The binder covered a patch of a Bacillales phosphoglycerate mutase made up of a short strand, the helices near it and several loops. On this surface, nonpolar side chains lay among charged residues and exposed backbone groups.

Target sequence: MNPSLLDSLRQGGYILYVRHGEATAGEDQPNLELGDCSTQRNLSGEGRRQAEAFGEAIRRLHIPVQSPVLAGPLCRTRETAELAFGEENVQIDPFWIRIYRLSGDVTPSEREAALAALTSILEKTPPLGTNQVIVAHSFPKGVGLDEIPNLGTVVVKPKGQGRGYEVAGRISLAELLSAR

Starting sequence of the 76-residue minibinder: MSFPGDSPRAIELRAQMYAYIAELQRLYRESKDREKRRRLLNMLVETHLVAADPDATDEQLEAMAARASALLDELR

A model of the two together, with the target as the first chain:
């Protein structure tokens, strides 16, 4: 990992967009129920270990994280955040169901609105001295923040509402774990 | 929060629904009861999907807001 990027993360001001940990093979059931993990594709044993290791690395590196961490409403996104940061530090943000849906049958209007809302979220600067963690989903290739590996992080620098954002870096779990 | 073409009523309803979303998030985070968490999570996402839908009619917004309010009244 770039040492300059790590120093910047320690100062804060970024959104850390993180994809959930490794999930089991298969698909979510057609009648997906958000309150019932048995209807969903869940974290594998390795995915749970990845989430714990991610949280440990963030603490070890002294990267400041705003509480609460935000997670999507699916079990794998919520549980990734909970394993990394503790259940008491996680808040469910329902917006992320719309990013999940981008891989399914959404209308062009729904897709456009979801991507516009994503941009608005990514333009908001976190409170001084901290980073906002969001645990959610990868994107379809060429869409939004693009494809993200499990527990991969897109480091977003917000520029303010209506002023865009920049991707300051992309960090794999392996890179994060090896950083000092 | 609002879209081009929203009536003044729609603007008010979407704002109210985002206030309900904040309360639903807080109650979910505070609750230990599995069934209560399930109901809160479902309502949280349903309310968001309607509030964020640029094509929602005033009637759809009113109906969803009423459902969210009723659950909050029950669970407060």
């Amino acid at each position: 990992m770039n040492p300059s990027l790590l120093d910047s993360l320690r100062q804060g001001g970024y959104i850390l967009y993180v994809r959930h940990g490794e999930a089991t093979a298969g698909e979510d059931q057609p009648n997906l129920e958000l309150g019932d993990c048995s209807t969903q594709r869940n974290l594998s044993g390795e995915g749970r270990r990845q989430a714990e290791a991610f949280g440990e690395a963030i603490r070890r590196l002294h990267i400041p994280v705003q509480s609460p961490v935000l997670a999507g409403p699916l079990c794998r996104t919520r549980e990734t955040a909970e394993l990394a940061f503790g259940e008491e530090n996680v808040q469910i943000d329902p917006f992320w169901i719309r990013i999940y849906r981008l891989s399914g049958d959404v209308t062009p209007s729904e897709r456009e609105a979801a991507l516009a809302a994503l941009t608005s979220i990514l333009e908001k600067t976190p409170p001084l001295g901290t980073n906002q963690v969001i645990v959610a989903h990868s994107f379809p290739k060429g869409v939004g923040l693009d494809e993200i590996p499990n527990l991969g992080t897109v480091v977003v620098k917000p520029k303010g509402q209506g002023r865009g954002y920049e991707v300051a870096g992309r960090i794999s779990l392996a890179e994060l774990l090896s950083a000092r | 929060m609002s879209f081009p073409g929203d009536s003044p009523r729609a603007i008010e309803l979407r704002a109210q629904m985002y206030a309900y979303i904040a309360e639903l998030q807080r109650l979910y985070r505070e609750s230990k009861d599995r069934e209560k968490r399930r109901r809160l999570l479902n309502m949280l996402v349903e309310t968001h999907l309607v509030a964020a839908d640029p094509d929602a009619t005033d009637e759809q917004l009113e109906a969803m807001a009423a459902r969210a309010s009723a659950l909050l009244d029950e669970l407060r």

All structures and binding outcomes described here were predicted by computation, and none was measured. In the starting complex, binder helix 1 lay against the target strand around Gln91 and Ile92. Helix 2 ran from target Leu34 past Pro94 to Arg98, and the following loop reached target Ala113. Each step mutated the running best, which was replaced only when predicted binding improved.

The first step, Y28W, enlarged a helix 1 tyrosine that rested against target Arg78 and Ile92. Introducing it was predicted to lower binding. Tryptophan kept both partners, while nearby contacts were traded: binder Arg38 gained a salt bridge to target Glu33, for example, and binder Leu41 left target Pro73. These mixed changes did not clearly explain the decline.

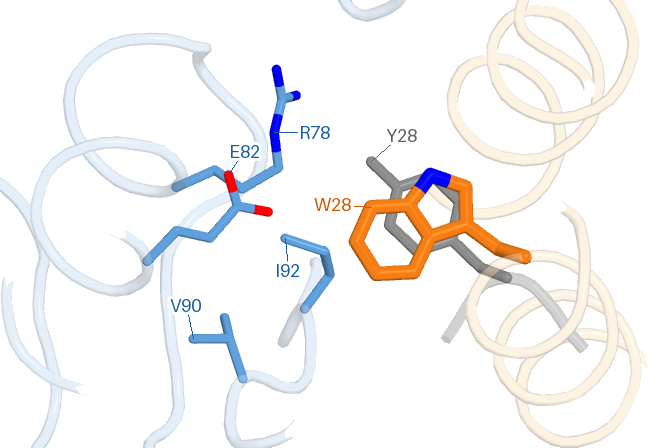
Y28W beside target Arg78, Glu82, Val90 and Ile92, with the old side chain in gray, the new one in orange and target residues in blue. Only one of the repeated predictions is pictured each time, with dashes for its possible hydrogen bonds; the text goes by what most predictions agree on, which may be fewer bonds.

The second step combined L44K and H48G in helix 2, where Leu44 touched target Ile92 and Pro94, and His48 touched target Pro94, Phe95 and Arg98. Modelled binding fell far below that of the running best. The binder could no longer be placed reliably on the target. Putting a charge against nonpolar residues and deleting a ring could each have been costly, but their effects were not separated.

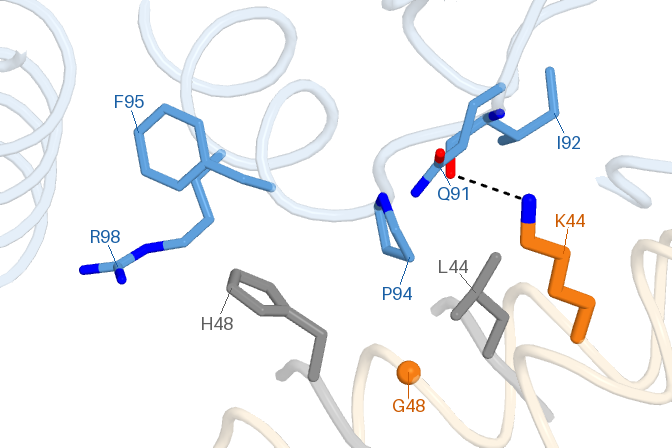
L44K and H48G with target Ile92, Pro94, Phe95 and Arg98.

Next came R37K with P54E. Arg37, in helix 2, formed a salt bridge with target Glu87 and lay near the like charge of target Arg78, while the binder's loop residue Pro54 rested on target Ala113. Together, the mutations appeared in the prediction to disfavor binding strongly. Lysine only grazed target Glu87, and glutamate found no stable partner, so either lost interaction might have contributed.

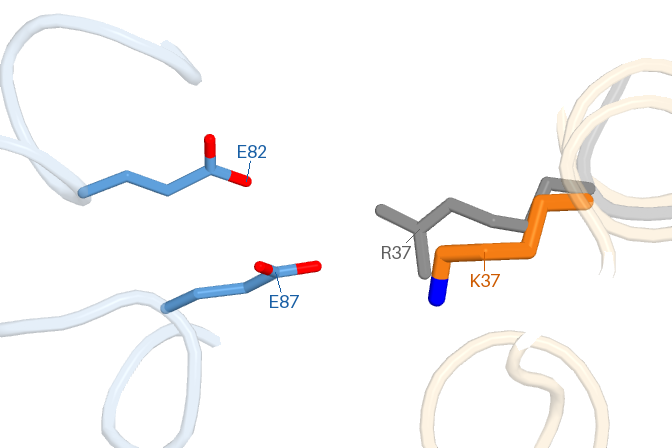
R37K near target Glu82 and Glu87.

R29Q replaced a helix 1 arginine that touched target Pro68 and hydrogen-bonded to the backbone of target Glu88. Introducing it raised predicted binding, and this design became the running best. Glutamine bonded to the backbone of target Val90 and lay against target Gln91. Binder Arg38 gained a salt bridge to target Glu33, and binder Asn42 bonded to the backbone of target Leu34 and Gly35, although binder Arg37 lost its bridge. The shorter, neutral amide may have suited the strand's backbone and let helix 2 settle against the target loop.

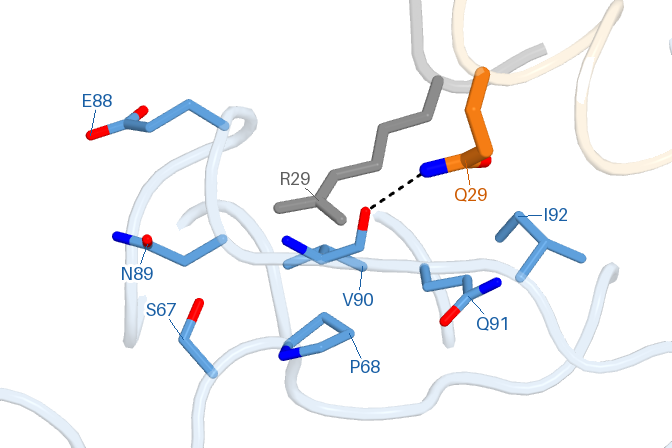
R29Q among target Pro68, Glu88, Val90 and Gln91.

With Gln29 in place, L44Y altered the helix 2 leucine that now touched only target Pro94. Per the model, binding moved sharply downward from the running best. Tyrosine contacted target Ile92 and Pro94 and bonded to the Ile92 backbone, but the binder shifted, and its Gln25 lost a hydrogen bond to that same residue. The ring probably needed more room than the original arrangement allowed.

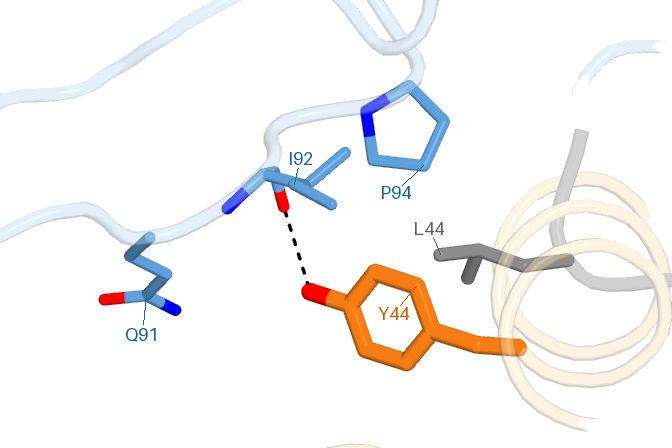
L44Y beside target Gln91, Ile92 and Pro94.

The sixth step paired N42Q and A52I in helix 2. Asn42 bonded to the backbone of target Leu34 and Gly35, and Ala52 touched target Arg98. As a pair, they were computed to be highly unfavorable for binding. Glutamine kept only the bond to Leu34; isoleucine still met Arg98, but binder His48 no longer did. An overlong amide or crowding by the branched isoleucine could have been responsible.

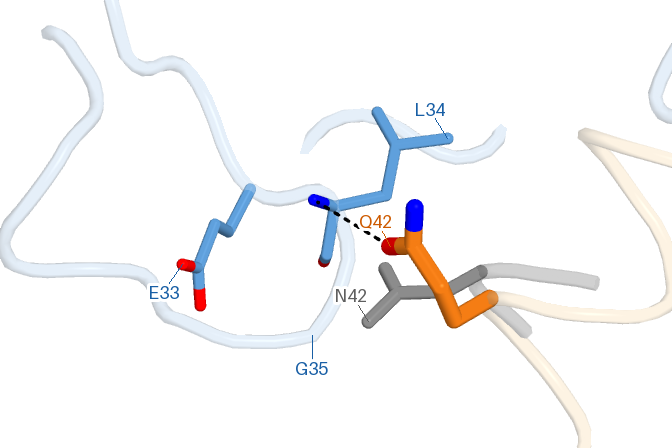
N42Q next to target Glu33, Leu34 and Gly35.

L49F exchanged a helix 2 leucine that lay against target Ile97 and Arg101. Introducing it was expected to weaken binding greatly. Phenylalanine touched target Arg98 and Arg101, and its backbone bonded to Arg98, but it gave up target Ile97, and binder His48 lost contact with Arg98. Leucine's fit against the nonpolar isoleucine seemed to be worth more than the new contacts.

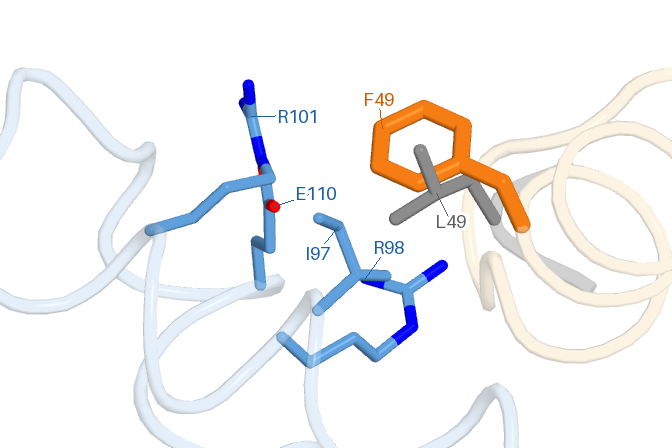
L49F with target Ile97, Arg98, Arg101 and Glu110.

V45F changed the helix 2 valine seated among target Leu34, Pro73 and Ile97. Relative to the running best, modelled binding dropped steeply. Phenylalanine retained Leu34 and Ile97 but not Pro73, and binder Leu44 came away from target Pro94. This suggested a hydrophobic site too confined for an aromatic ring.

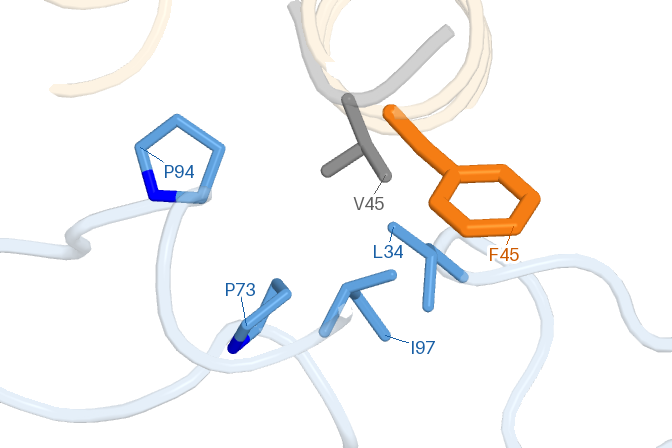
V45F among target Leu34, Pro73, Pro94 and Ile97.

L41A shortened the helix 2 leucine that leaned on target Leu34. Taken on its own, it appeared strongly to disfavor predicted binding. Alanine scarcely reached Leu34, and no other contact changed, pointing to lost hydrophobic burial as the likely cause.

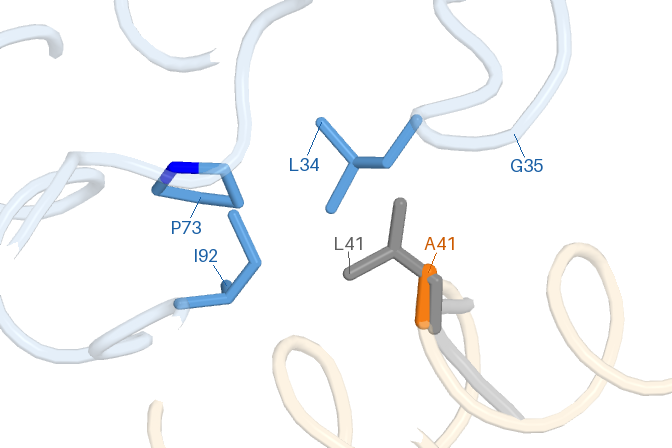
L41A near target Leu34, Gly35, Pro73 and Ile92.

The tenth step made P54E alone, at the binder loop proline that by then touched target Ser109 and Ala113. Its introduction lowered computed binding. Glutamate again made no lasting contact. Proline probably offered both a compact surface against the target helix and a restrained backbone that held the loop there.

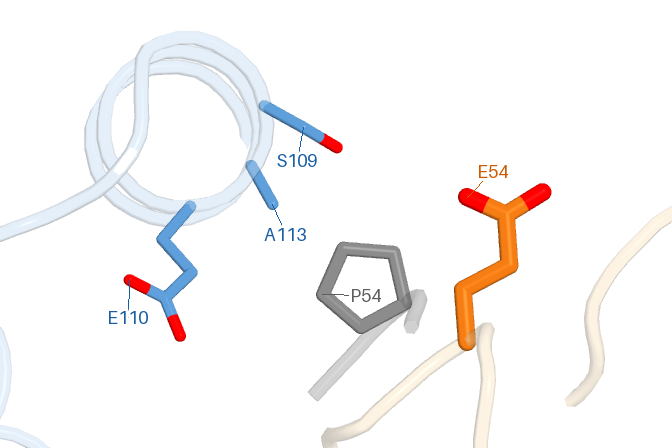
P54E beside target Ser109, Glu110 and Ala113.

R38D was then combined with P54G. Arg38, in helix 2, paired with target Glu33 and touched target Gly35, while binder Pro54 met target Ser109 and Ala113. The model placed binding far below the running best. Aspartate kept the Gly35 contact but lost the salt bridge, and glycine held no steady contact. Reversing the charge near a glutamate and loosening the loop were both plausible costs, in unknown shares.

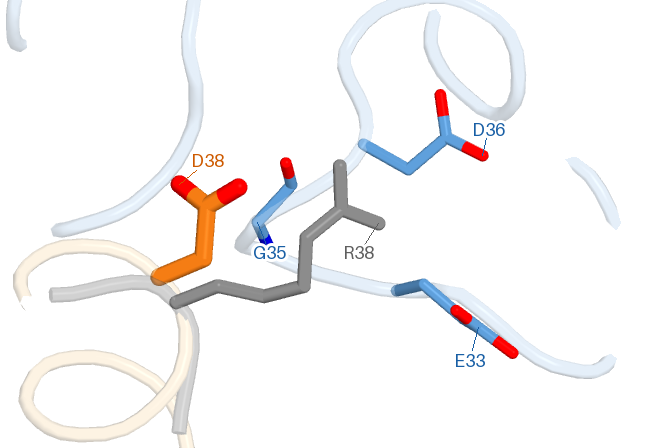
R38D with target Glu33, Gly35 and Asp36.

The twelfth step joined Q25N and D53N. Gln25, in helix 1, touched target Gln91 and bonded to the backbone of target Ile92; Asp53, in the binder loop, had no consistent partner. Together they appeared to favor binding in the model, and both were carried into the running best. Asn25 preserved the backbone bond, Asn53 brushed target Glu110, and binder Asp55 gained a hydrogen bond to target Thr107. Removing a negative charge near Glu110 may have helped, as may the shorter amide, but neither mutation was tested alone.

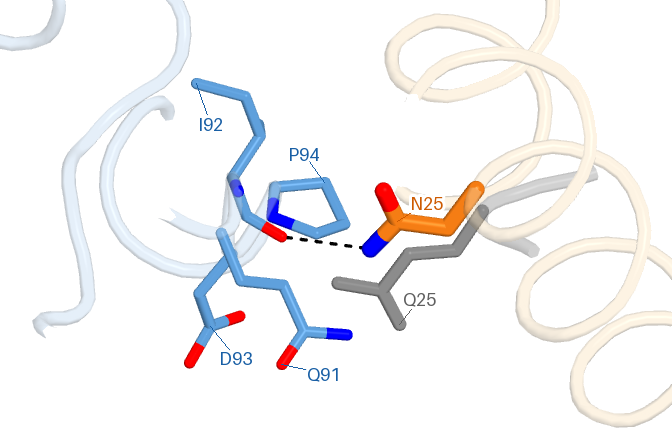
Q25N alongside target Gln91, Ile92, Asp93 and Pro94.

L41R and D55E followed, altering the helix 2 leucine on target Leu34 and the loop aspartate bonded to target Thr107 and Ser109. Introducing them was predicted to reduce binding severely. Arginine left Leu34 for target Ile92 and approached the positive charge of target Arg78, while glutamate made only glancing contact with Thr107 and Ser109. Repulsion, poorer packing and lost hydrogen bonds could all have played a part.

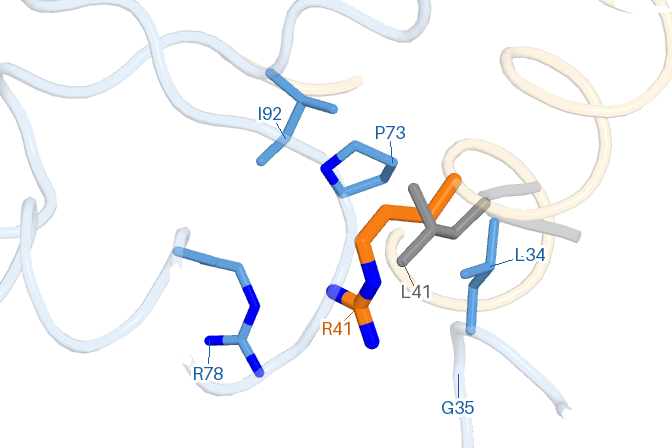
L41R among target Leu34, Pro73, Arg78 and Ile92.

Y28R and Q29R placed two arginines in helix 1, where Tyr28 touched target Ile92 and Gln29 engaged target Val90 and Gln91. Per the model, binding moved neither clearly up nor down, and the running best was retained. Arg28 lost the Ile92 contact and sat near target Arg78, whereas Arg29 hydrogen-bonded to Gln91. Gains elsewhere, including a bond from binder His48 to target Arg98 and a salt bridge from binder Arg37 to target Glu87, may have offset the losses.

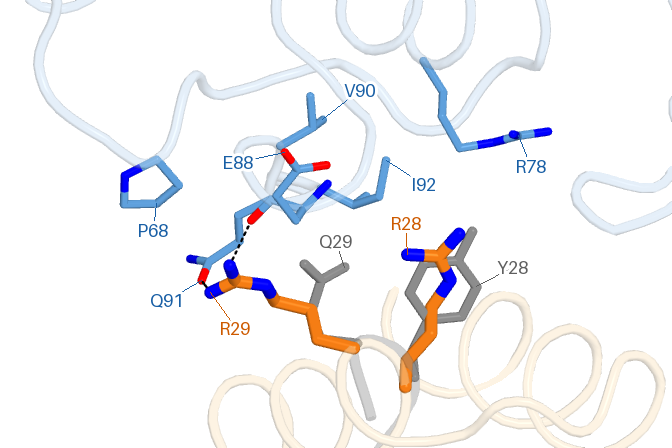
Y28R and Q29R with target Arg78, Val90, Gln91 and Ile92.

V45F was repeated on the newer running best, in which the valine still met target Leu34, Pro73 and Ile97. On its own, it again appeared highly unfavorable for modelled binding. Contact with Pro73 was lost once more, this time without changes elsewhere, strengthening the inference that the ring itself fitted poorly.

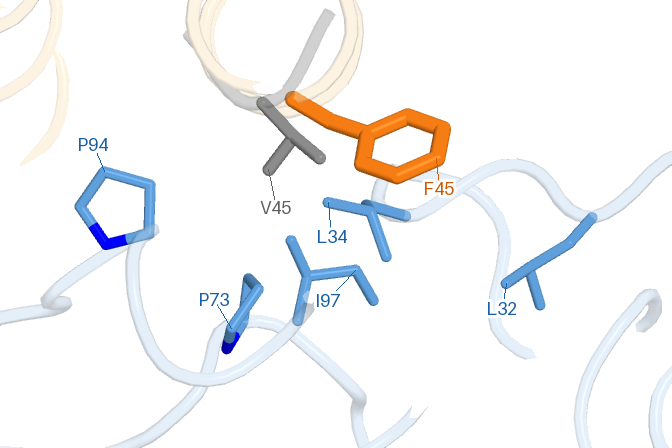
V45F beside target Leu32, Leu34, Pro73 and Ile97.

P54N replaced the binder loop proline, which now lay against target Ser109, Glu110 and Ala113. Introducing it lowered predicted binding. Like glutamate and glycine, asparagine kept no stable contact, suggesting that the loss of proline mattered even when no charge was added.

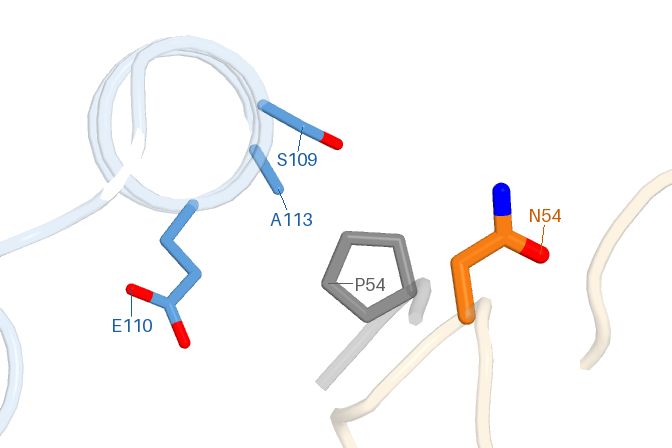
P54N near target Ser109, Glu110 and Ala113.

The best design overall came from the twelfth step and carried Q25N, R29Q and D53N. It was predicted to bind better than the starting design, with a confidently modelled interface.

Final sequence: MSFPGDSPRAIELRAQMYAYIAELNRLYQESKDREKRRRLLNMLVETHLVAANPDATDEQLEAMAARASALLDELR

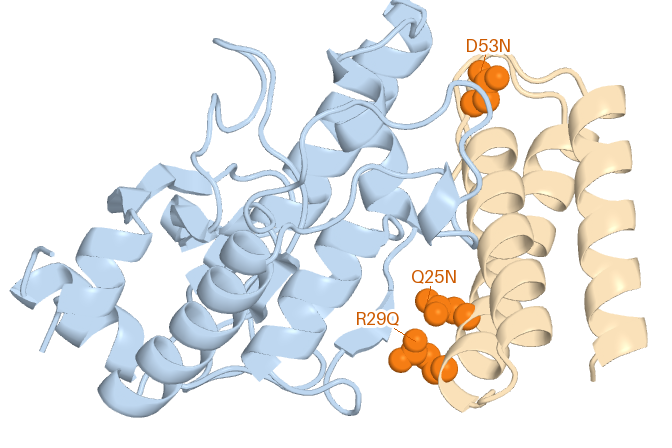
The whole final complex, with the target in pale blue, the binder in pale orange and the side chains changed by Q25N, R29Q and D53N as orange spheres.

Against this target, the predictions favored a closely fitted aliphatic core on binder helix 2: Leu41 on target Leu34, Leu44 on target Pro94, Val45 among target Leu34, Pro73 and Ile97, and Leu49 on target Ile97. Around it, they favored neutral amides able to reach the target backbone, most clearly Gln29. Support for binder Asn25, Asn42 and Asn53 came only from paired mutations, as did that for Arg38 opposite target Glu33, His48 against target Pro94, Phe95 and Arg98, and Asp55 beside target Thr107 and Ser109. In the binder loop, proline was preferred at position 54. The predictions argued against aromatic rings at binder positions 44, 45 and 49, tryptophan at 28 and alanine at 41, and, less certainly, against positive charges at 41 and 44. Side chains of the right size and reach generally fared better in the models than larger ones, even when those added a hydrogen bond.